# A helical minibinder against a Bradyrhizobium NlpC/P60 protein

The target, an NlpC/P60 family protein from Bradyrhizobium: MKSISSDMIPEHFWGIRYDQNHDPNTPTLPSISESPNCQNFAYSLLKHVGCEVSPFRSSNLWQDSNETHVVTDELRALDLLLFNRTKNPWGAHVALYLGDDRAIHLSKKQSEPVIWPLAQFRELAEYRIFIGAKRLRSIAVSP

The starting binder, 82 residues long: MSREEKKYELQEVQEILDFLAEEANEVLDEFEELLEEMEKNGASPKEIEKVKKAEKEYIKVYEKIMDILQKENQKLKRELAQ

Folding the sequences together gives this model.
């Protein structure tokens, strides 16, 4: 399965720090430097590799069926992973899957981008429930 | 309902969702702290089970309420997108 190593991520992404003050209902994707939260970080990284998605807040990402679909098979690099303390998608945490059982994410607690093995997410109460994964339809058609 | 009334109602629903999510974090933290303290102090399995059941019931009710409000949030967003 295709994977993404940490050295393939542009240096300026590693310097981004979490900022929860931005309104997630903004209809356009703001610059990551202006509104760095978990989903906007993931969306900006996707955009860097040529994959655009609307700037959904995480609950809207989960509900979307136009630009994304729920992943029902093996995870692939660039899948968007959703975690929460309960099964409800409101306020869910979003991470970007890199392959090889690893995801990159930006969280308030970590403050800076970090790559974790998937098992590490389940060790924290706020990420205890893996709600599921969403895959961009544009990626799904690529061989 | 007017477009402006729908926007106001959408904001209120989202504020309620935010409030309930924050409250749930506090309530669940309190349950986990109580369970930790009970185990440290040697509480009986029956006492611990009672608290775990109360926590499960809280989560069940919370998830049901959040689902209802999220359906209303989705409905309003769809109507405003027309």
């Amino acid at each position: 399965m295709k994977s993404i190593s940490s050295d393939m991520i542009p240096e300026h992404f590693w310097g981004i720090r979490y900022d929860q003050n931005h309104d997630p209902n903004t209809p356009t994707l703001p610059s990551i430097s202006e509104s760095p939260n978990c989903q906007n970080f993931a969306y900006s990284l996707l955009k860097h590799v040529g994959c655009e998605v609307s700037p959904f807040r995480s609950s809207n990402l989960w509900q979307d069926s136009n630009e994304t679909h729920v992943v029902t098979d093996e995870l692939r690099a660039l899948d968007l992973l959703l975690f929460n303390r309960t099964k409800n998608p409101w306020g869910a945490h979003v991470a970007l899957y890199l392959g090889d059982d690893r995801a990159i994410h930006l969280s308030k607690k970590q403050s800076e981008p970090v790559i974790w093995p998937l098992a590490q997410f389940r060790e924290l109460a706020e990420y205890r429930i893996f709600i599921g994964a969403k895959r961009l339809r544009s990626i799904a058609v690529s061989p | 309902m007017s477009r402006e009334e729908k926007k106001y109602e959408l904001q209120e629903v989202q504020e309620i969702l935010d409030f309930l999510a924050e409250e749930a974090n506090e309530v669940l933290d309190e349950f986990e702290e109580l369970l930790e303290e009970m185990e440290k102090n040697g509480a009986s399995p029956k006492e611990i089970e009672k608290v775990k059941k109360a926590e499960k019931e809280y989560i069940k009710v919370y998830e049901k309420i959040m689902d209802i409000l999220q359906k209303e949030n989705q409905k309003l967003k769809r109507e405003l997108a027309q």

The site centres on a target loop running from Arg85 to Gly91, flanked by Arg57, Arg128 and a helical stretch containing Ser59, Asn60 and Gln63. The binder lays two helices against it. Its Gln14, Leu17, Met66 and Gln70 pack on target Trp90, while its Asp18, Asp29 and Glu32 form salt bridges with target Arg57, Arg85 and Arg128, respectively.

Every structure and binding outcome here comes from computation, and none is measured. Each variant is built on and compared with the template, the best design up to that point.

## Around target Trp90 and Asn60

The substitution p.Gln14Glu is predicted to stabilize the complex, and this variant becomes the template. Binder Glu14 packs on target Trp90 just as the glutamine does, so the contacts do not explain the gain. The negative charge may suit the target's nearby Arg57.

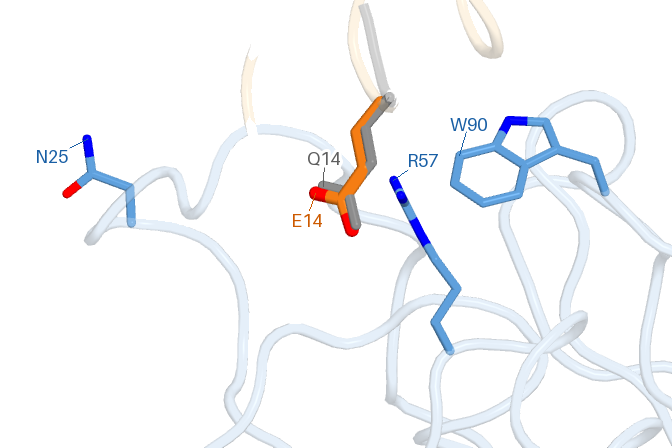
The p.Gln14Glu substitution near target Arg57 and Trp90, with the old side chain gray, the new one orange and target residues blue. Throughout, dashed lines are the polar contacts of just the one model drawn; the text goes by what most predictions agree on, which may be fewer bonds.

With p.Glu14Tyr/p.Gln70Ser/p.Gln74Ile, the modelled interaction gets much weaker. Binder Tyr14 keeps the Trp90 packing and hydrogen-bonds to target Asn60, but the second helix loses its hold. Ser70 gives up the glutamine's hydrogen bond to target Asn88 and its packing on Pro89 and Trp90, Ile74 only grazes target Gln63, and Lys77 loses its bond to Asn60. These losses probably outweigh the new contact.

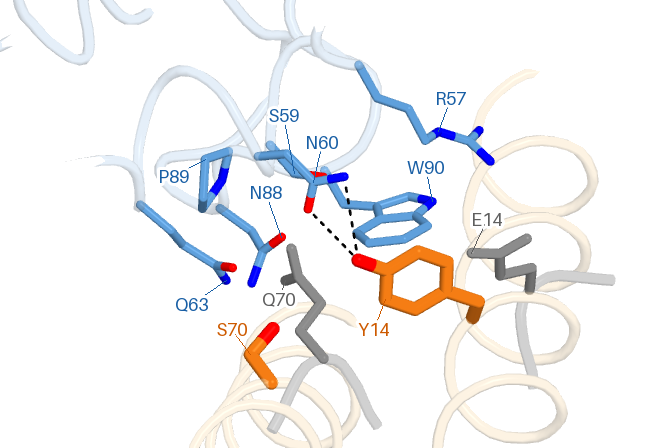
The p.Glu14Tyr and p.Gln70Ser substitutions with target Asn60, Asn88, Pro89 and Trp90.

The pair p.Asn73Tyr/p.Gln74Phe is expected to help and is carried forward. Binder Tyr73 packs on target Trp90, which the asparagine hardly reaches. Phe74 trades a hydrogen bond to target Gln63 for packing across Ser59, Asn60 and Gln63. Broad rings can cover even a polar surface, which seems to compensate for lost contacts from binder Gln70 to Pro89 and from Lys77 to Asn60.

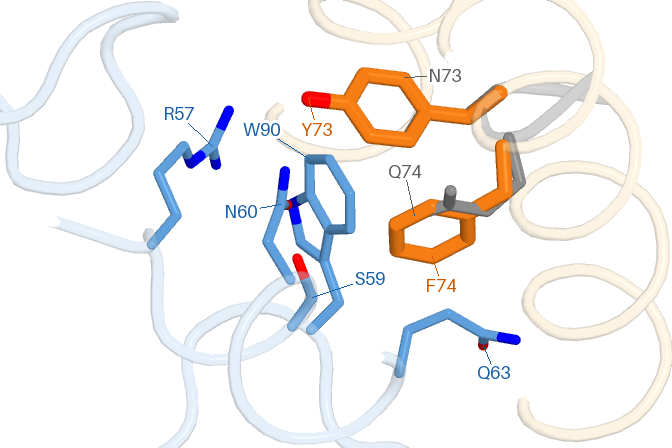
The p.Asn73Tyr/p.Gln74Phe pair with target Ser59, Asn60, Gln63 and Trp90.

## Along the target loop from Arg85 to Asn88

Introducing p.Asn25His/p.Glu26Lys leaves the modelled interaction about the same, so the template stays. Binder His25 turns a marginal contact with target Arg85 into packing and a backbone hydrogen bond, and binder Glu32 gains a salt bridge to that arginine. Position 26 has no steady target contact either way. Why the added contacts bring no benefit is unclear.

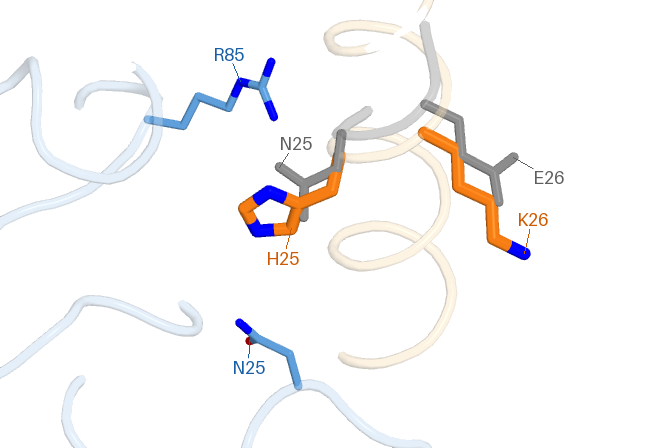
The p.Asn25His/p.Glu26Lys pair with target Arg85 and the target's own Asn25.

Predicted stability hardly moves with p.Glu63Val, which is not kept. Binder Glu63 packs on target Thr86 and hydrogen-bonds to the Lys87 backbone, whereas valine simply packs on Lys87. Nonpolar contact with the lysine may be a fair exchange for that bond.

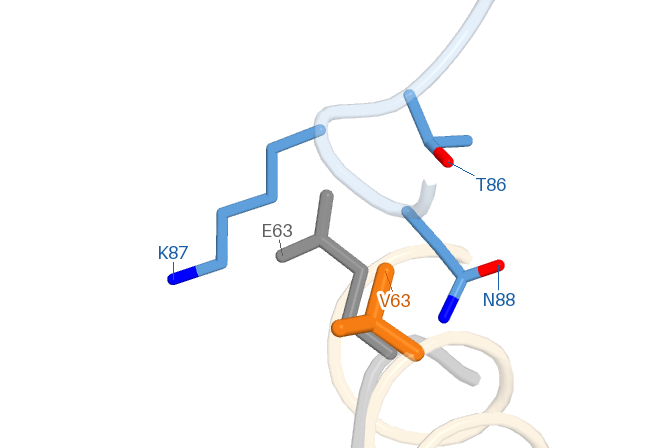
The p.Glu63Val substitution beside target Thr86, Lys87 and Asn88.

The variant p.Ala24Asn/p.Asp67Lys is predicted to destabilize the complex. Binder Asn24 only brushes target Thr86, while Lys67 loses the aspartate's hydrogen bond to target Asn88. Binder Ile59 and Met66 also stop packing on Thr86 and Asn88, respectively. A looser hold on the loop is the likely cost, despite a new bond from binder Tyr73 to target Asn60.

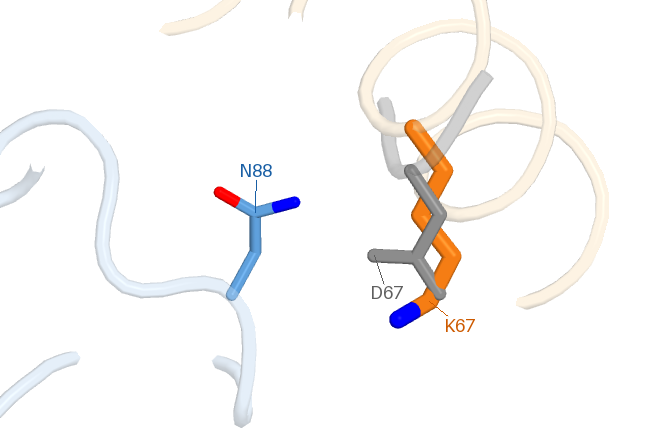
The p.Asp67Lys substitution beside target Asn88.

For p.Glu63Asp/p.Gln70Ala, the modelled interaction is far weaker. The shorter binder Asp63 hydrogen-bonds to target Thr86 in place of the Lys87 backbone. Ala70 loses the glutamine's bond to target Asn88 and its packing on Trp90. Since valine is tolerated at 63, and serine at 70 also accompanies a large drop, suspicion falls on the shortening at 70, though neither variant isolates it.

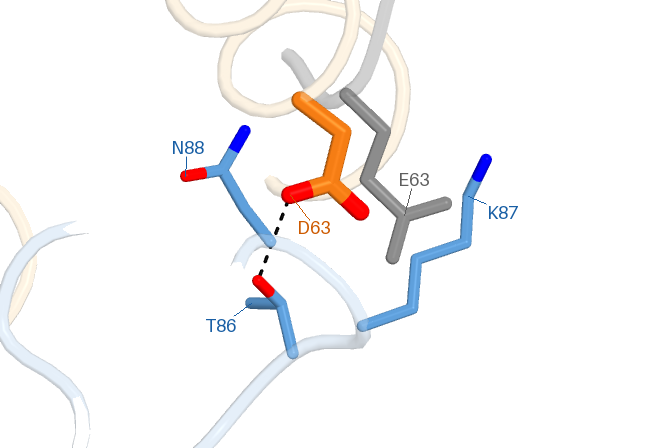
The p.Glu63Asp substitution with target Thr86, Lys87 and Asn88.

## The interface and its periphery

The substitution p.Asn41Lys makes no real difference to predicted binding and is left behind. Binder position 41 lies on the first helix away from the interface, and neither side chain makes steady contact with the target.

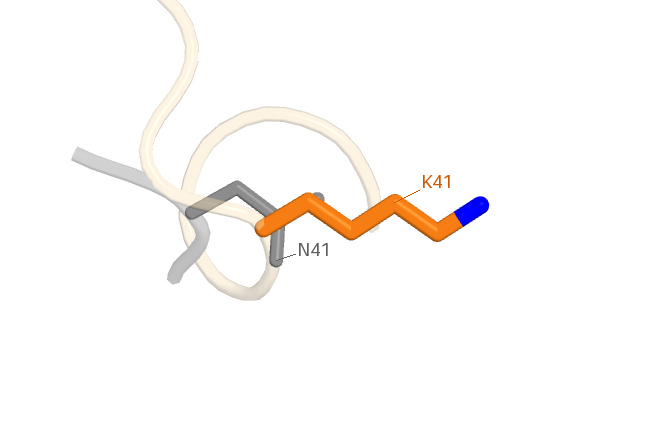
The p.Asn41Lys substitution, with no target residue close enough to draw.

Combining p.Asp18Glu/p.Phe74Leu is expected to hurt badly. Binder Glu18 retains the salt bridge to target Arg57 but loses the hydrogen bond to Trp90, perhaps because the extra methylene misplaces the carboxylate. Leu74 scarcely meets target Gln63, where phenylalanine covers Ser59 and Asn60 as well. Both substitutions conserve general chemistry, so shape probably matters at one or both positions.

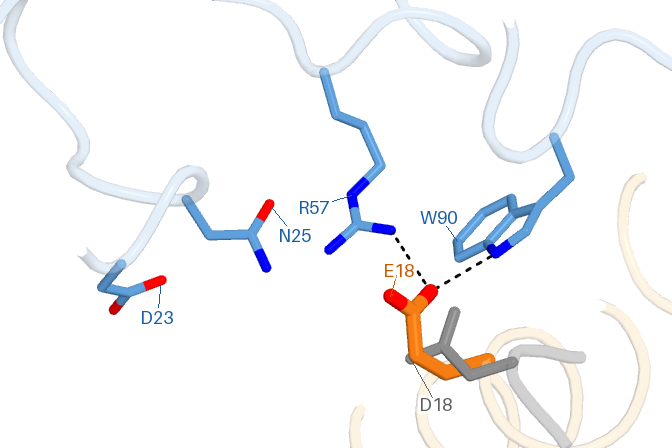
The p.Asp18Glu substitution with target Arg57 and Trp90.

The modelled interaction gets stronger with p.Asn25His/p.Lys77Gln, the new template. Binder His25 hydrogen-bonds to target Arg85 and packs on it and Glu126. Gln77 hydrogen-bonds to target Asn60, which the lysine only skims. Binder Glu32 gains salt bridges to Arg85 and Arg128, although Ile59 leaves Thr86. Because His25 brings no gain when paired with Lys26, Gln77 or the combination may be responsible.

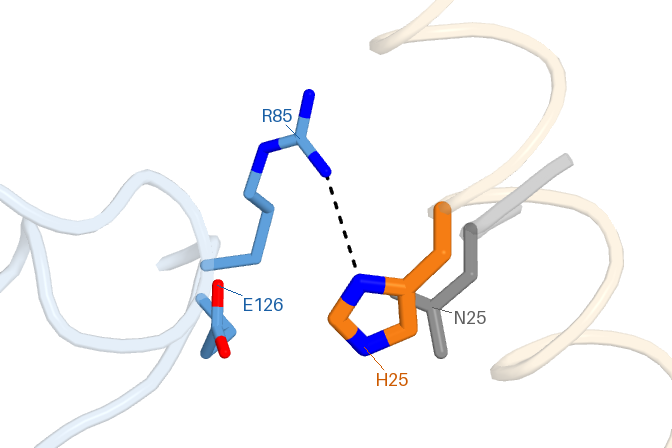
The p.Asn25His substitution with target Arg85 and Glu126.

## Target Lys87, Arg85 and Trp90

On this template, p.Glu63Val is predicted to be neutral and is not adopted. Valine again replaces the Thr86 packing and backbone hydrogen bond with packing on target Lys87, while binder Asp67 gains a bond to target Asn88.

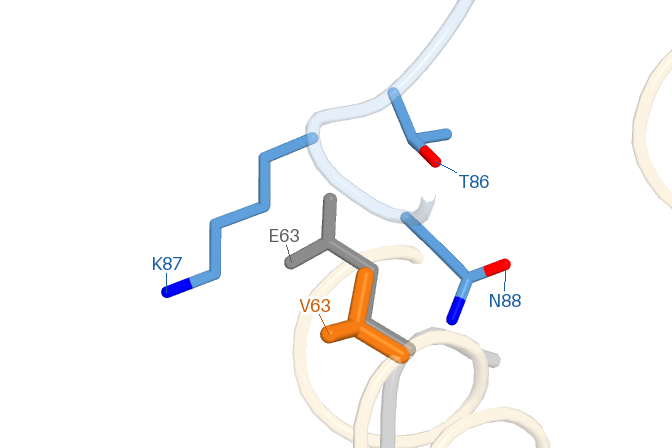
The p.Glu63Val substitution near target Thr86, Lys87 and Asn88.

The pair p.Asp18Val/p.Leu28Gln weakens the modelled interaction. Binder Val18 cannot accept the aspartate's hydrogen bond from target Trp90 and makes little contact with the ring. Gln28 still packs on target Arg85 but loses the backbone hydrogen bond seen with leucine. Either loss could account for the result.

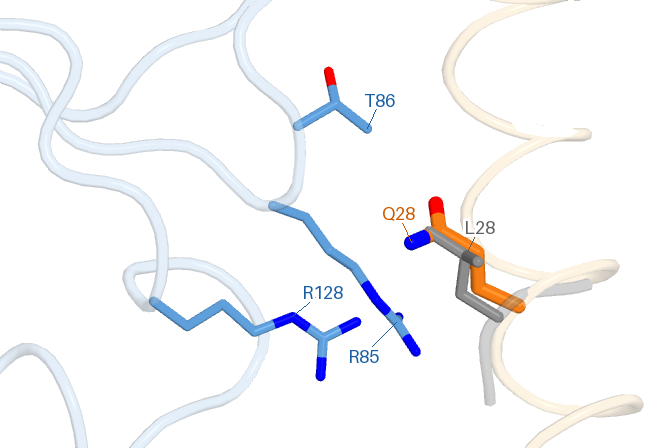
The p.Leu28Gln substitution with target Arg85, Thr86 and Arg128.

Little changes in predicted stability with p.Glu63Ile, and the template stands. Like valine, binder Ile63 packs on target Lys87, and binder Asp67 again bonds to target Asn88. The glutamate's own hydrogen bond appears dispensable when a branched nonpolar residue takes its place.

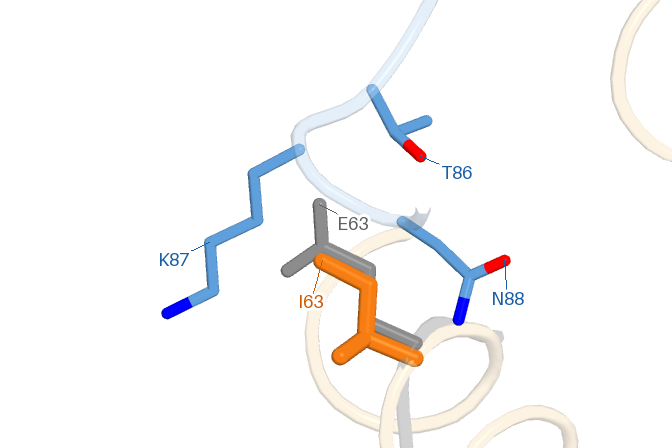
The p.Glu63Ile substitution beside target Thr86, Lys87 and Asn88.

The variant p.Ala21Val/p.Leu28Phe is predicted to destabilize the complex sharply. Both binder residues add packing, Val21 on target Trp90 and Phe28 on Thr86 as well as Arg85. Yet the hydrogen bonds to Arg85 from binder His25 and position 28 disappear. The added bulk may shift the first helix out of register, and valine is also a poorer helix former than alanine.

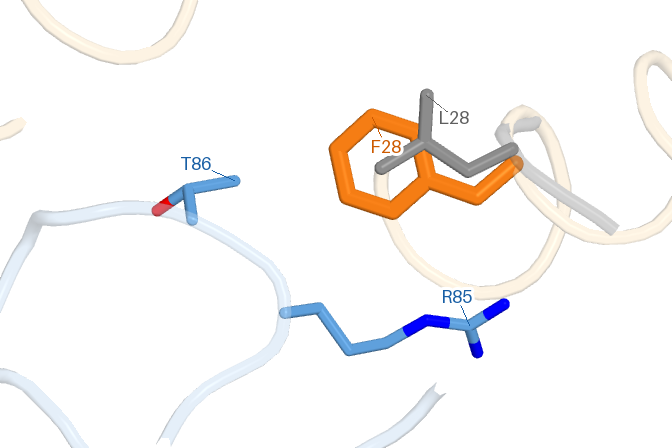
The p.Leu28Phe substitution with target Arg85 and Thr86.

With p.Asp18Pro/p.Leu28Ala/p.Asp29Arg, the modelled interaction is much weaker, and the binder cannot be placed reliably. In the template, Asp18 bonds to target Trp90, while Leu28 and Asp29 hold target Arg85. Proline could kink the helix, alanine offers less packing surface, and arginine would replace a salt bridge with repulsion. Their shares of the loss cannot be separated.

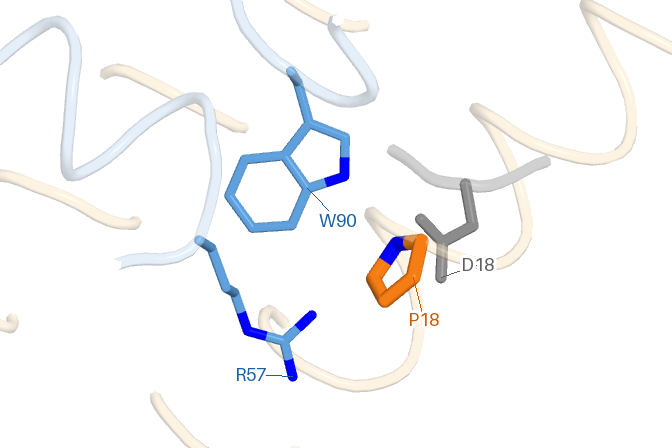
The p.Asp18Pro substitution with target Arg57 and Trp90.

## Target Pro89 to Gly91

The combination p.Glu14Asp/p.Ala21Tyr/p.Gln70Leu is expected to help and becomes the template. Binder Asp14 keeps the salt bridge to target Arg57 that Glu14 makes by this stage, along with its Trp90 packing. Where alanine hardly touches the target, Tyr21 packs on Ile32, Trp90 and Gly91 and hydrogen-bonds to the Gly91 backbone. Leu70 gives up the bond to target Asn88 but packs on Pro89 and Trp90.

Elsewhere, binder Asp67 bonds to Asn88, Asp18 packs on Trp90 and His25 gains a backbone bond to Arg85. Fuller enclosure of the tryptophan plausibly explains the gain, though no single substitution can be credited.

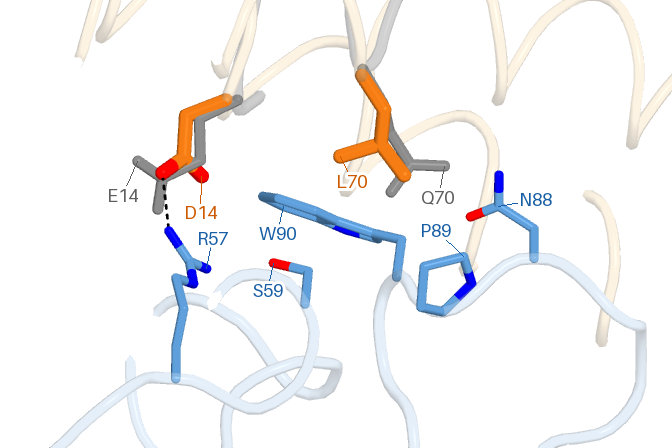
The p.Glu14Asp and p.Gln70Leu substitutions with target Arg57, Asn88, Pro89 and Trp90.

On its own, p.Met66Tyr is predicted to destabilize the complex severely, leaving no trustworthy binding arrangement, and is discarded. Binder Met66 packs on target Asn88 and Trp90. A flexible methionine can mould itself to that space, whereas a rigid tyrosine ring probably does not fit.

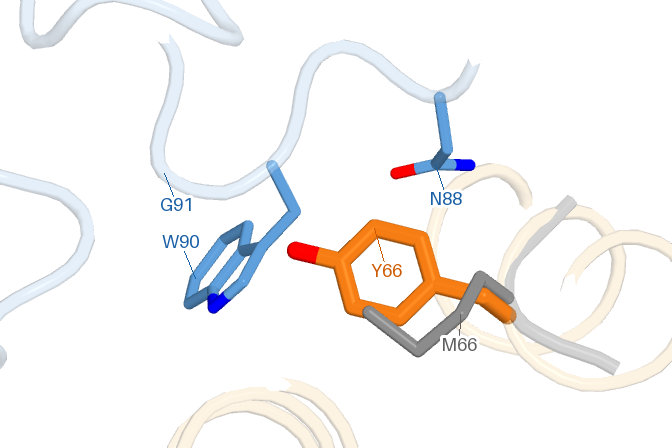
The p.Met66Tyr variant laid onto the template's pose, with target Asn88, Trp90 and Gly91.

## What the target wants

The best design overall carries p.Gln14Asp/p.Ala21Tyr/p.Asn25His/p.Gln70Leu/p.Asn73Tyr/p.Gln74Phe/p.Lys77Gln. Its interface is modelled with confidence, and its predicted interaction is far stronger than that of the starting binder.

Its sequence: MSREEKKYELQEVDEILDFLYEEAHEVLDEFEELLEEMEKNGASPKEIEKVKKAEKEYIKVYEKIMDILLKEYFKLQRELAQ

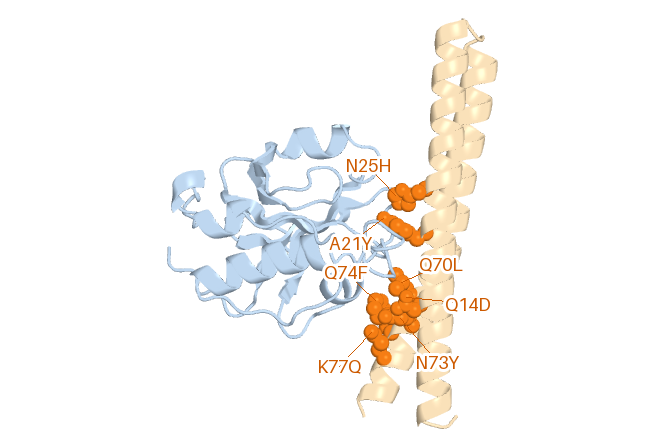
The final complex, with the target pale blue, the binder pale orange and side chains that differ from the start as orange spheres.

The predictions favor surrounding target Trp90 with nonpolar and aromatic side chains, here binder Leu17, Tyr21, Met66, Leu70 and Tyr73. They also favor an acid at binder position 14 facing target Arg57, and Asp18 hydrogen-bonded to Trp90.

On one flank, the favored arrangement has binder His25 and Leu28 packing on target Arg85, with Asp29 and Glu32 supplying negative charge. On the other, binder Phe74 covers the target's helical patch and Gln77 bonds to Asn60. Binder Asp67 holds target Asn88, while position 63 accepts glutamate, valine or isoleucine.

The clearest thing to avoid is tyrosine at binder position 66. Judging from combined substitutions, the predictions also disfavor small residues at 70, aliphatic residues at 74, lysine at 67, and replacing Asp18 or Leu28.